# Minibinder edits against an NtrC family response regulator

The target is a DNA-binding NtrC family response regulator from Rhodobacterales, possibly a single domain of it.

Target sequence: MSNIKSILLVEDDPGVRAMIVDFLSPAAYKVTEVDSVSAALEELETDQSFDAVILDFWLGKEHAVSIVDSIRLHLIGTPVIMISGGNGKMDLEMTKAISDVSGAFVFLQKPFRKADLLDVVASAIG

Starting minibinder: MNKKLEKLLEKVIELLAKEKISKKMRKVIKKSIKKVKKFLKRLEKMEKEEDDEEKIEEYEELIEILIKLLRKLLNREKEKQ

Modelled complex:
Amino acid sequence: MSNIKSILLVEDDPGVRAMIVDFLSPAAYKVTEVDSVSAALEELETDQSFDAVILDFWLGKEHAVSIVDSIRLHLIGTPVIMISGGNGKMDLEMTKAISDVSGAFVFLQKPFRKADLLDVVASAIG
Amino acid sequence: MNKKLEKLLEKVIELLAKEKISKKMRKVIKKSIKKVKKFLKRLEKMEKEEDDEEKIEEYEELIEILIKLLRKLLNREKEKQ
Repeated sequence: MSNIKSILLVEDDPGVRAMIVDFLSPAAYKVTEVDSVSAALEELETDQSFDAVILDFWLGKEHAVSIVDSIRLHLIGTPVIMISGGNGKMDLEMTKAISDVSGAFVFLQKPFRKADLLDVVASAIG
Repeated sequence: MNKKLEKLLEKVIELLAKEKISKKMRKVIKKSIKKVKKFLKRLEKMEKEEDDEEKIEEYEELIEILIKLLRKLLNREKEKQ
């Protein structure tokens, strides 16, 4: 009997979301996908647990900080993998600073390779 | 000048000076304060150049979030005492 690890993926871009799911497919994770801040908050308020959360910092025009706060409240100790593409040097610097102070497990800049994502997720889950 | 954000940052600096925190955490917070000061200077320039108002508001919000997170981090370290 295998223990299937569960991942919450929060990403509003359907192409990026599909790519991440494809990258994770060799590892046989159960991936729950949401595409907005409100959908993520609703999912985090359920009784479902997650072994890791992959979180895009920008979800349309909204930032993901409220999602991080919700994770800290509802999924105590669950590692957060923060991803961001950033559109300018200053935006990326600020997003990285927020990620570091918020206590994210790791900050992963887009674009990233399949191997990098797999390694980061495996390290986060332990 | 964004007086609200400057006052919020001053409170973080006061907390850092008073609190007993690890040397590692003190370095992280000091580095983040330097970044906030850099971001505030950039915000002032954007305001003087009459940049896009939505962009200015977004930038201001992100700076405020970072400052508030620093305060939360300092308060968490205080509670461990």

All structures here are computed, so every effect on binding is a prediction rather than a measurement.

## Helix 3 near the target's Trp58 and Met94

Step 1 tries Leu62Phe, and the modelled interaction gets weaker. In binder helix 3, Leu62 lies against target Phe57, Trp58, Met94 and Ile98. The ring gives up Trp58 and reaches Met90 and Phe107, while neighbouring contacts rearrange. Its bulk may disturb the fit despite the added contacts. The starting design remains the reference.

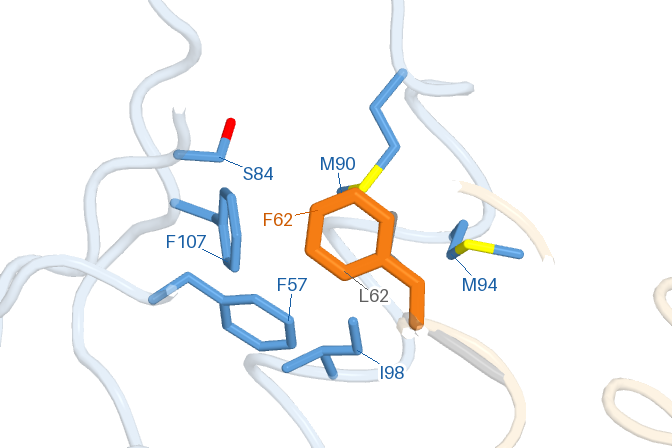
Leu62Phe near target Phe57, Met90, Met94, Ile98 and Phe107, with the old binder laid onto the new pose (old side chain gray, new orange, target blue). In every panel, a dashed line is a polar contact in that particular model; the text follows the consensus of the predictions, so the two can differ.

Step 2, Tyr59Phe, makes no appreciable predicted difference and is not kept. Without its hydroxyl, the binder ring still meets target Met94 but leaves Met90, suggesting that both the hydroxyl and that contact are dispensable.

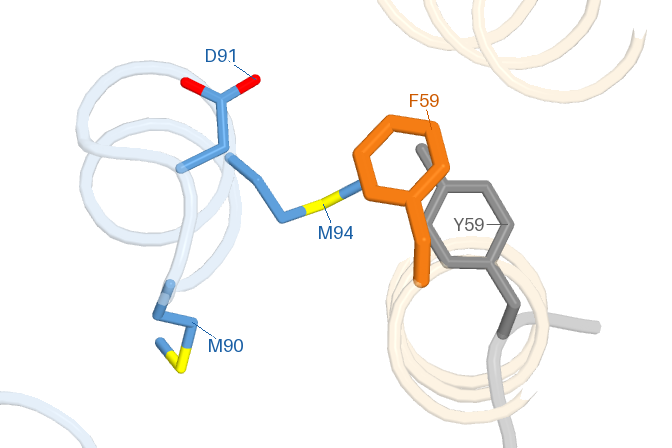
Tyr59Phe beside target Met90, Asp91 and Met94.

In step 3, Glu58Lys brings a predicted gain and becomes the reference. Both side chains rest on the target's Trp58, but lysine adds a salt bridge to target Asp91. Reversing the charge plausibly suits the neighbourhood of that acid.

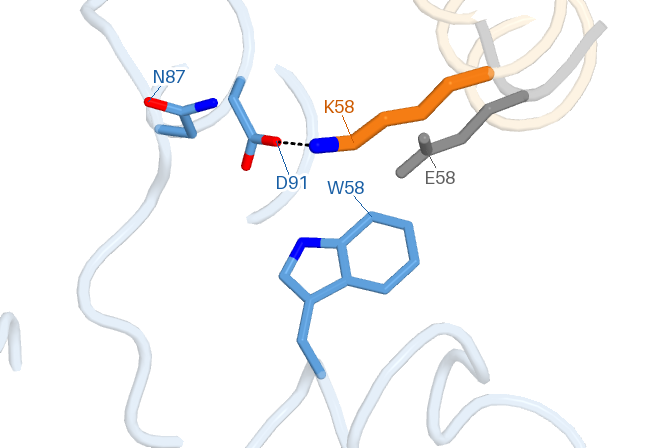
Glu58Lys with target Trp58, Asn87 and Asp91.

## Helices 2 and 3 along the target's helical face

Step 4 introduces Phe39Asn, and the modelled interaction becomes far weaker. Phe39, in binder helix 2, covers target Glu93 and Met94. With asparagine, no reliable binding arrangement emerges. A small amide is probably a poor substitute for a broad nonpolar ring against methionine, and Phe39 stays.

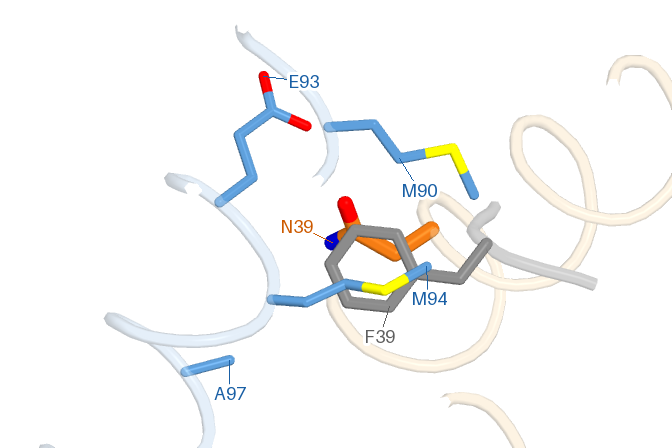
Phe39Asn laid onto the earlier pose, near target Met90, Glu93, Met94 and Ala97.

Step 5, Phe39His, is also expected to hurt greatly. The binder again cannot be placed with confidence. Histidine retains a ring, but a smaller and more polar one, so aromatic character alone appears insufficient. The edit is dropped.

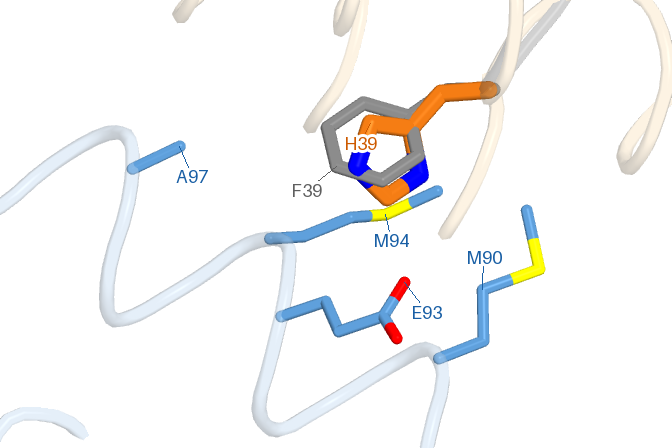
Phe39His laid onto the earlier pose, near target Met90, Glu93, Met94 and Ala97.

With Leu66Trp in step 6, the modelled interaction is essentially unchanged. Leu66, in binder helix 3, touches target Ala97, Ile98 and Val101, and tryptophan keeps the first two. Binder Leu69 picks up target Val65, while binder Ile65 leaves Ile98. The site seems to accommodate extra bulk without rewarding it, and leucine is retained.

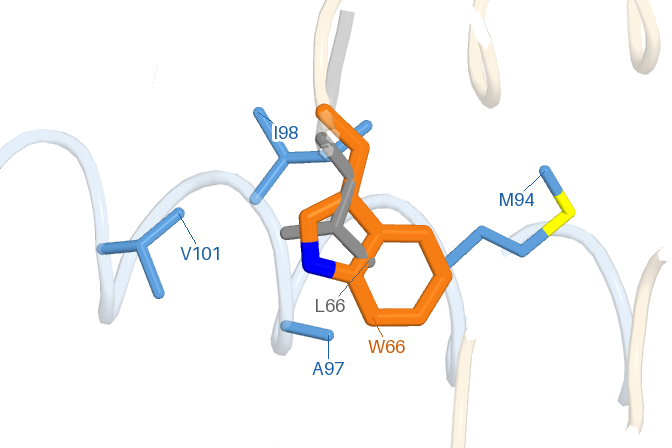
Leu66Trp with target Met94, Ala97, Ile98 and Val101.

Step 7 tests Tyr59His, which is predicted to be neutral and is not adopted. Histidine preserves the contacts that tyrosine has in this reference, with target Met90, Asp91 and Met94. The bridge from binder Lys58 to Asp91 disappears at no evident cost.

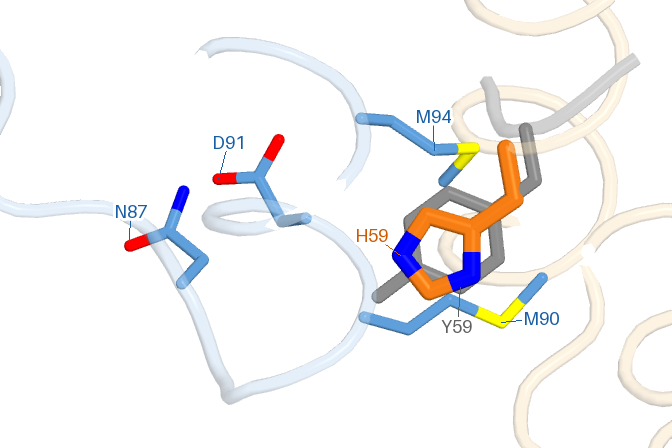
Tyr59His beside target Asn87, Met90, Asp91 and Met94.

Step 8 makes Leu62Ile, for a large predicted loss. Isoleucine holds target Trp58 and Met94 and adds His63, but loses Phe57 and Ile98. Binder Ile65 also leaves Ile98, and new contacts elsewhere do not compensate. The two side chains are isomers, so shape is the likely cause, as isoleucine branches closer to the backbone. Leu62 remains.

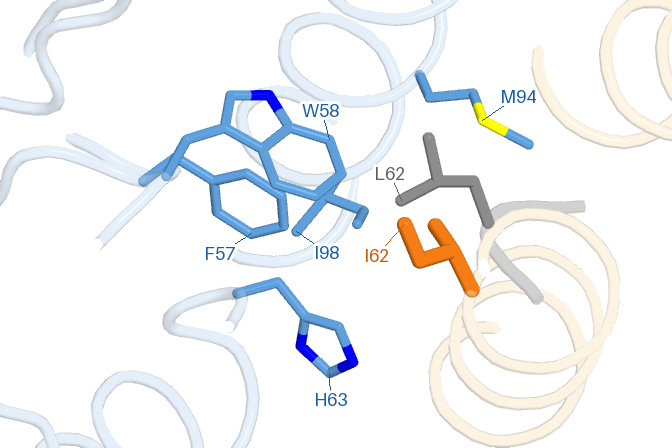
Leu62Ile among target Phe57, Trp58, His63, Met94 and Ile98.

In step 9, Glu61Leu scores about level with the reference and is set aside. The glutamate in binder helix 3 lies against target His63 and hydrogen-bonds to it, whereas leucine only grazes His63 and Trp58. Binder Ile65 also loses target Val65. The hydrogen bond appears to contribute little overall.

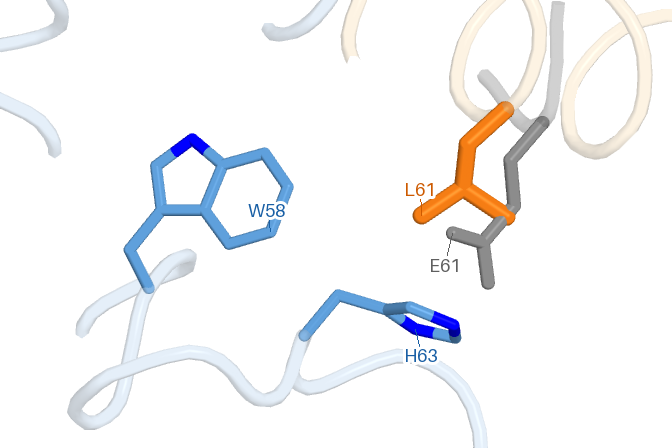
Glu61Leu beside target Trp58 and His63.

Step 10, Leu66Val, makes the modelled interaction much weaker and is discarded. Valine reaches only target Ile98, losing Ala97 and Val101, and binder Leu62 slips off Ile98. Since tryptophan is tolerated even without Val101, the trouble is probably valine's short, branched shape rather than that one missing contact.

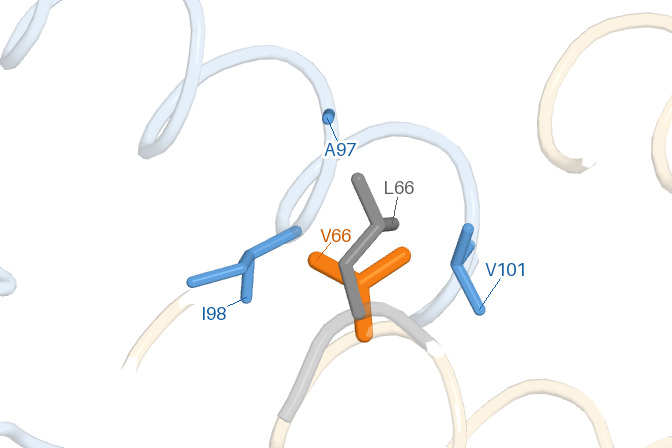
Leu66Val with target Ala97, Ile98 and Val101.

Step 11 tries Lys58Thr, with little predicted effect, so lysine stays. Threonine still touches target Trp58 but cannot form the salt bridge to Asp91. This suggests that the gain in step 3 owes more to removing a negative charge than to making the bridge.

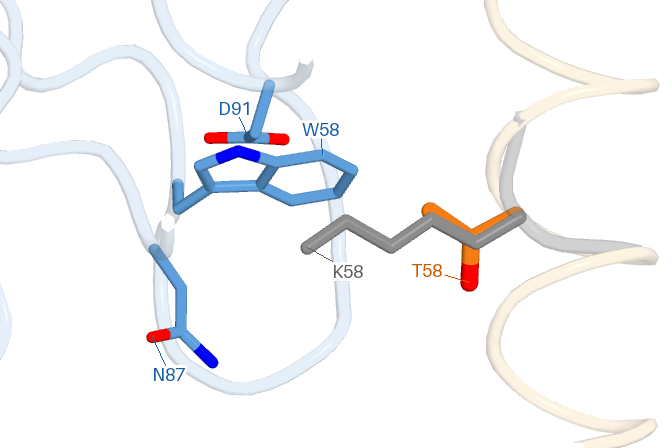
Lys58Thr with target Trp58, Asn87 and Asp91.

A large predicted loss follows Met46Glu in step 12. In the reference, Met46 of binder helix 2 contacts target Met90, but glutamate finds no stable partner. The binder shifts: its Phe39 leaves target Glu93 and Met94, its Arg42 leaves Met90, and its Met25 and Val28 move into the interface. An acid may be unwelcome beside Met90 and the nearby acidic residues. Met46 is retained.

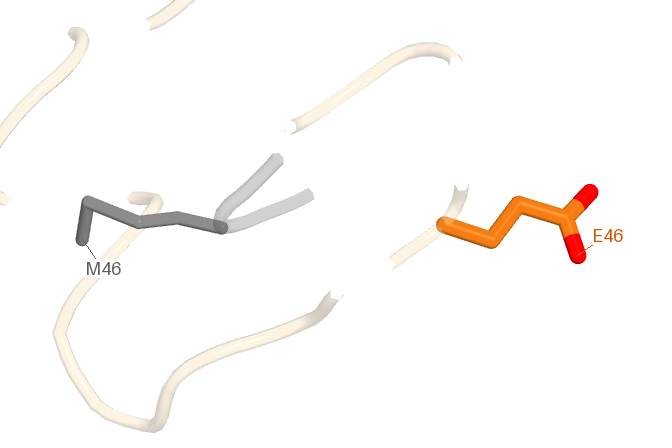
Met46Glu, with the old binder laid onto the new pose and no target residue near enough to draw.

Step 13, Leu66Asp, is expected to hurt severely and is not carried forward. No dependable model of the complex results. Aspartate is short and would put a charge against the nonpolar patch of target Ala97, Ile98 and Val101, where shedding its water is probably costly.

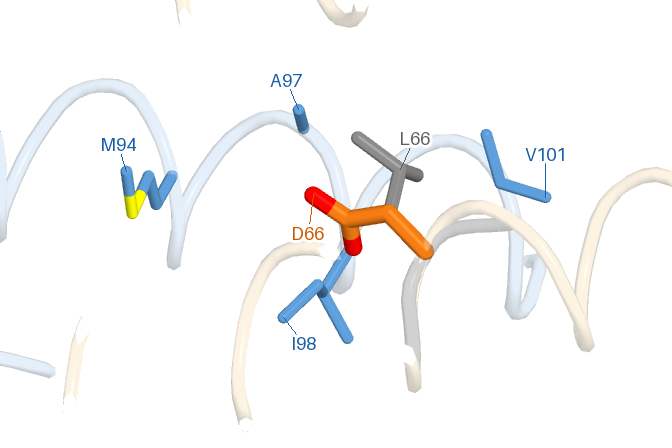
Leu66Asp laid onto the earlier pose, near target Met94, Ala97, Ile98 and Val101.

## Around the target's Asp69 and Asp100

Lys72Arg, in step 14, leaves the modelled interaction much as it is. Either basic residue at this position of binder helix 3 forms a salt bridge with target Asp69, so they appear interchangeable. The reference keeps lysine.

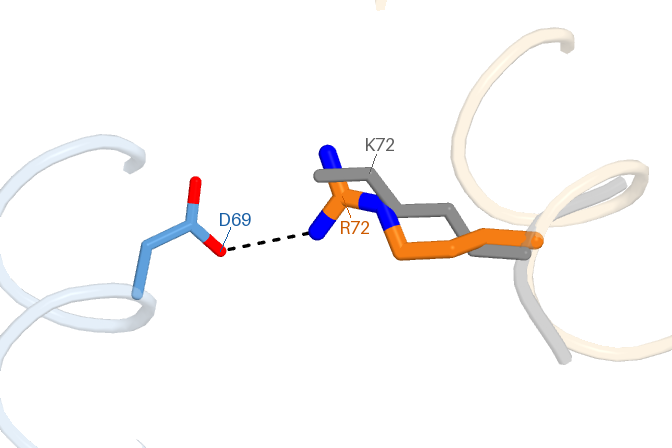
Lys72Arg opposite target Asp69.

Step 15 introduces Ser32Tyr, and the modelled interaction gets stronger. Serine, in binder helix 2, only brushes target Val101. Tyrosine lies across Ala97, Asp100 and Val101 and hydrogen-bonds to Asp100. A ring with a polar tip plausibly suits this border between nonpolar and acidic surface. Glu58Lys + Ser32Tyr becomes the reference.

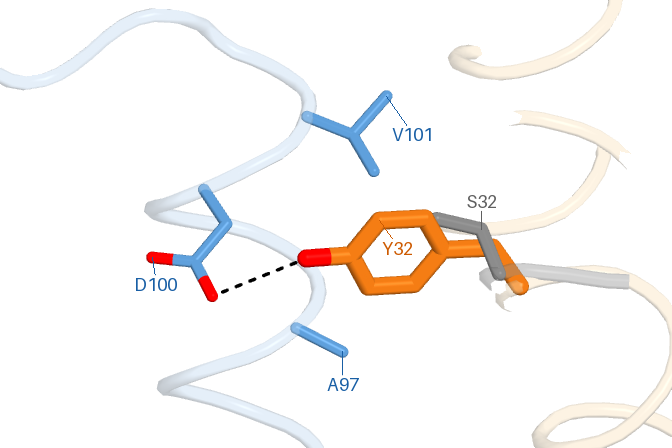
Ser32Tyr with target Ala97, Asp100 and Val101.

## The pocket by the target's Phe57

Step 16 repeats Leu62Ile on the new reference, and it scores far below it in the model. Isoleucine now keeps target Trp58, Met94 and Ile98 and loses only Phe57. Both isoleucine variants miss that ring, consistent with a pocket that needs leucine's reach. The edit is dropped.

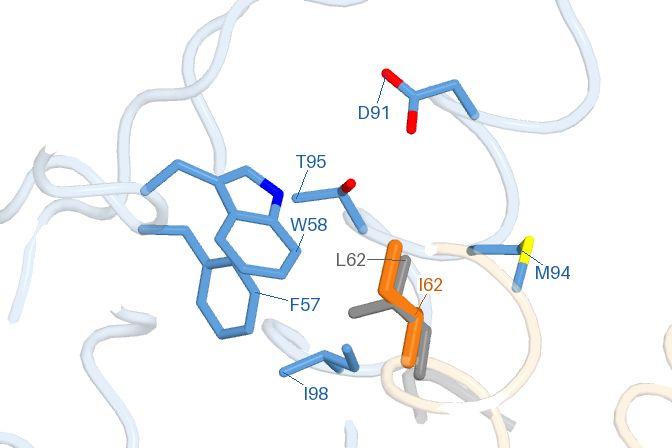
Leu62Ile among target Phe57, Trp58, Met94 and Ile98.

Step 17, Leu62Ala, gives a large predicted loss, leaving the reference unchanged. Alanine touches only target Met90 and Met94, abandoning Phe57, Trp58 and Ile98. Binder Lys35 and Lys38 gain salt bridges to target Glu93, while binder Glu54 loses its bridge to target Lys61. The new charge pairs apparently cannot make up for an underfilled pocket.

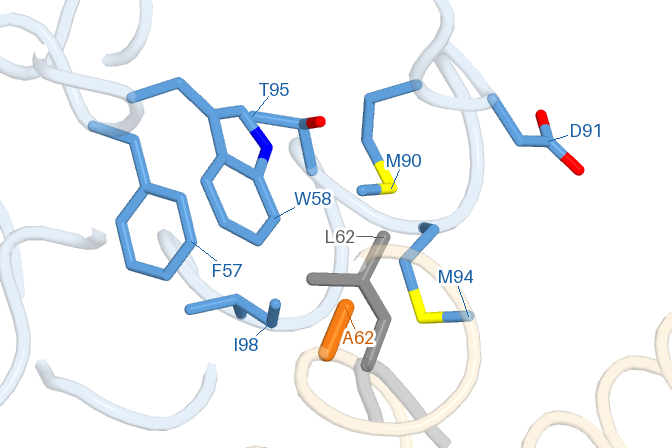
Leu62Ala near target Phe57, Trp58, Met90, Met94 and Ile98.

## The interface as a whole

The best design carries Glu58Lys + Ser32Tyr. Its modelled interaction is far stronger than that of the starting design, and its interface is predicted with confidence.

Final minibinder: MNKKLEKLLEKVIELLAKEKISKKMRKVIKKYIKKVKKFLKRLEKMEKEEDDEEKIEKYEELIEILIKLLRKLLNREKEKQ

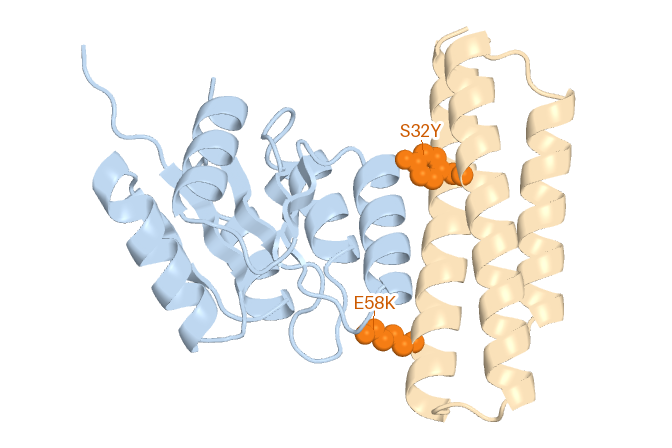
The final complex, with the target pale blue, the binder pale orange and the side chains that differ from the start as orange spheres.

The predictions favor a closely fitted hydrophobic centre on the target's Phe57, Trp58, Met90, Met94, Ala97, Ile98 and Val101. Binder position 62 prefers leucine over larger, smaller and differently branched alternatives. Position 66 needs a sizeable hydrophobic side chain, leucine or tryptophan, rather than valine or aspartate. Position 39 favors phenylalanine over asparagine or histidine, and position 46 favors methionine over glutamate.

At the rim, the models favor tyrosine at binder position 32, beside target Asp100, and lysine or threonine at position 58, near target Asp91. Binder position 59 accepts all three rings tried, 61 takes glutamate or leucine, and 72 takes lysine or arginine. The changes predicted to be worth avoiding are an acid near target Asp91, polar groups in the nonpolar centre, and any loss of fit there, even when new salt bridges appear elsewhere.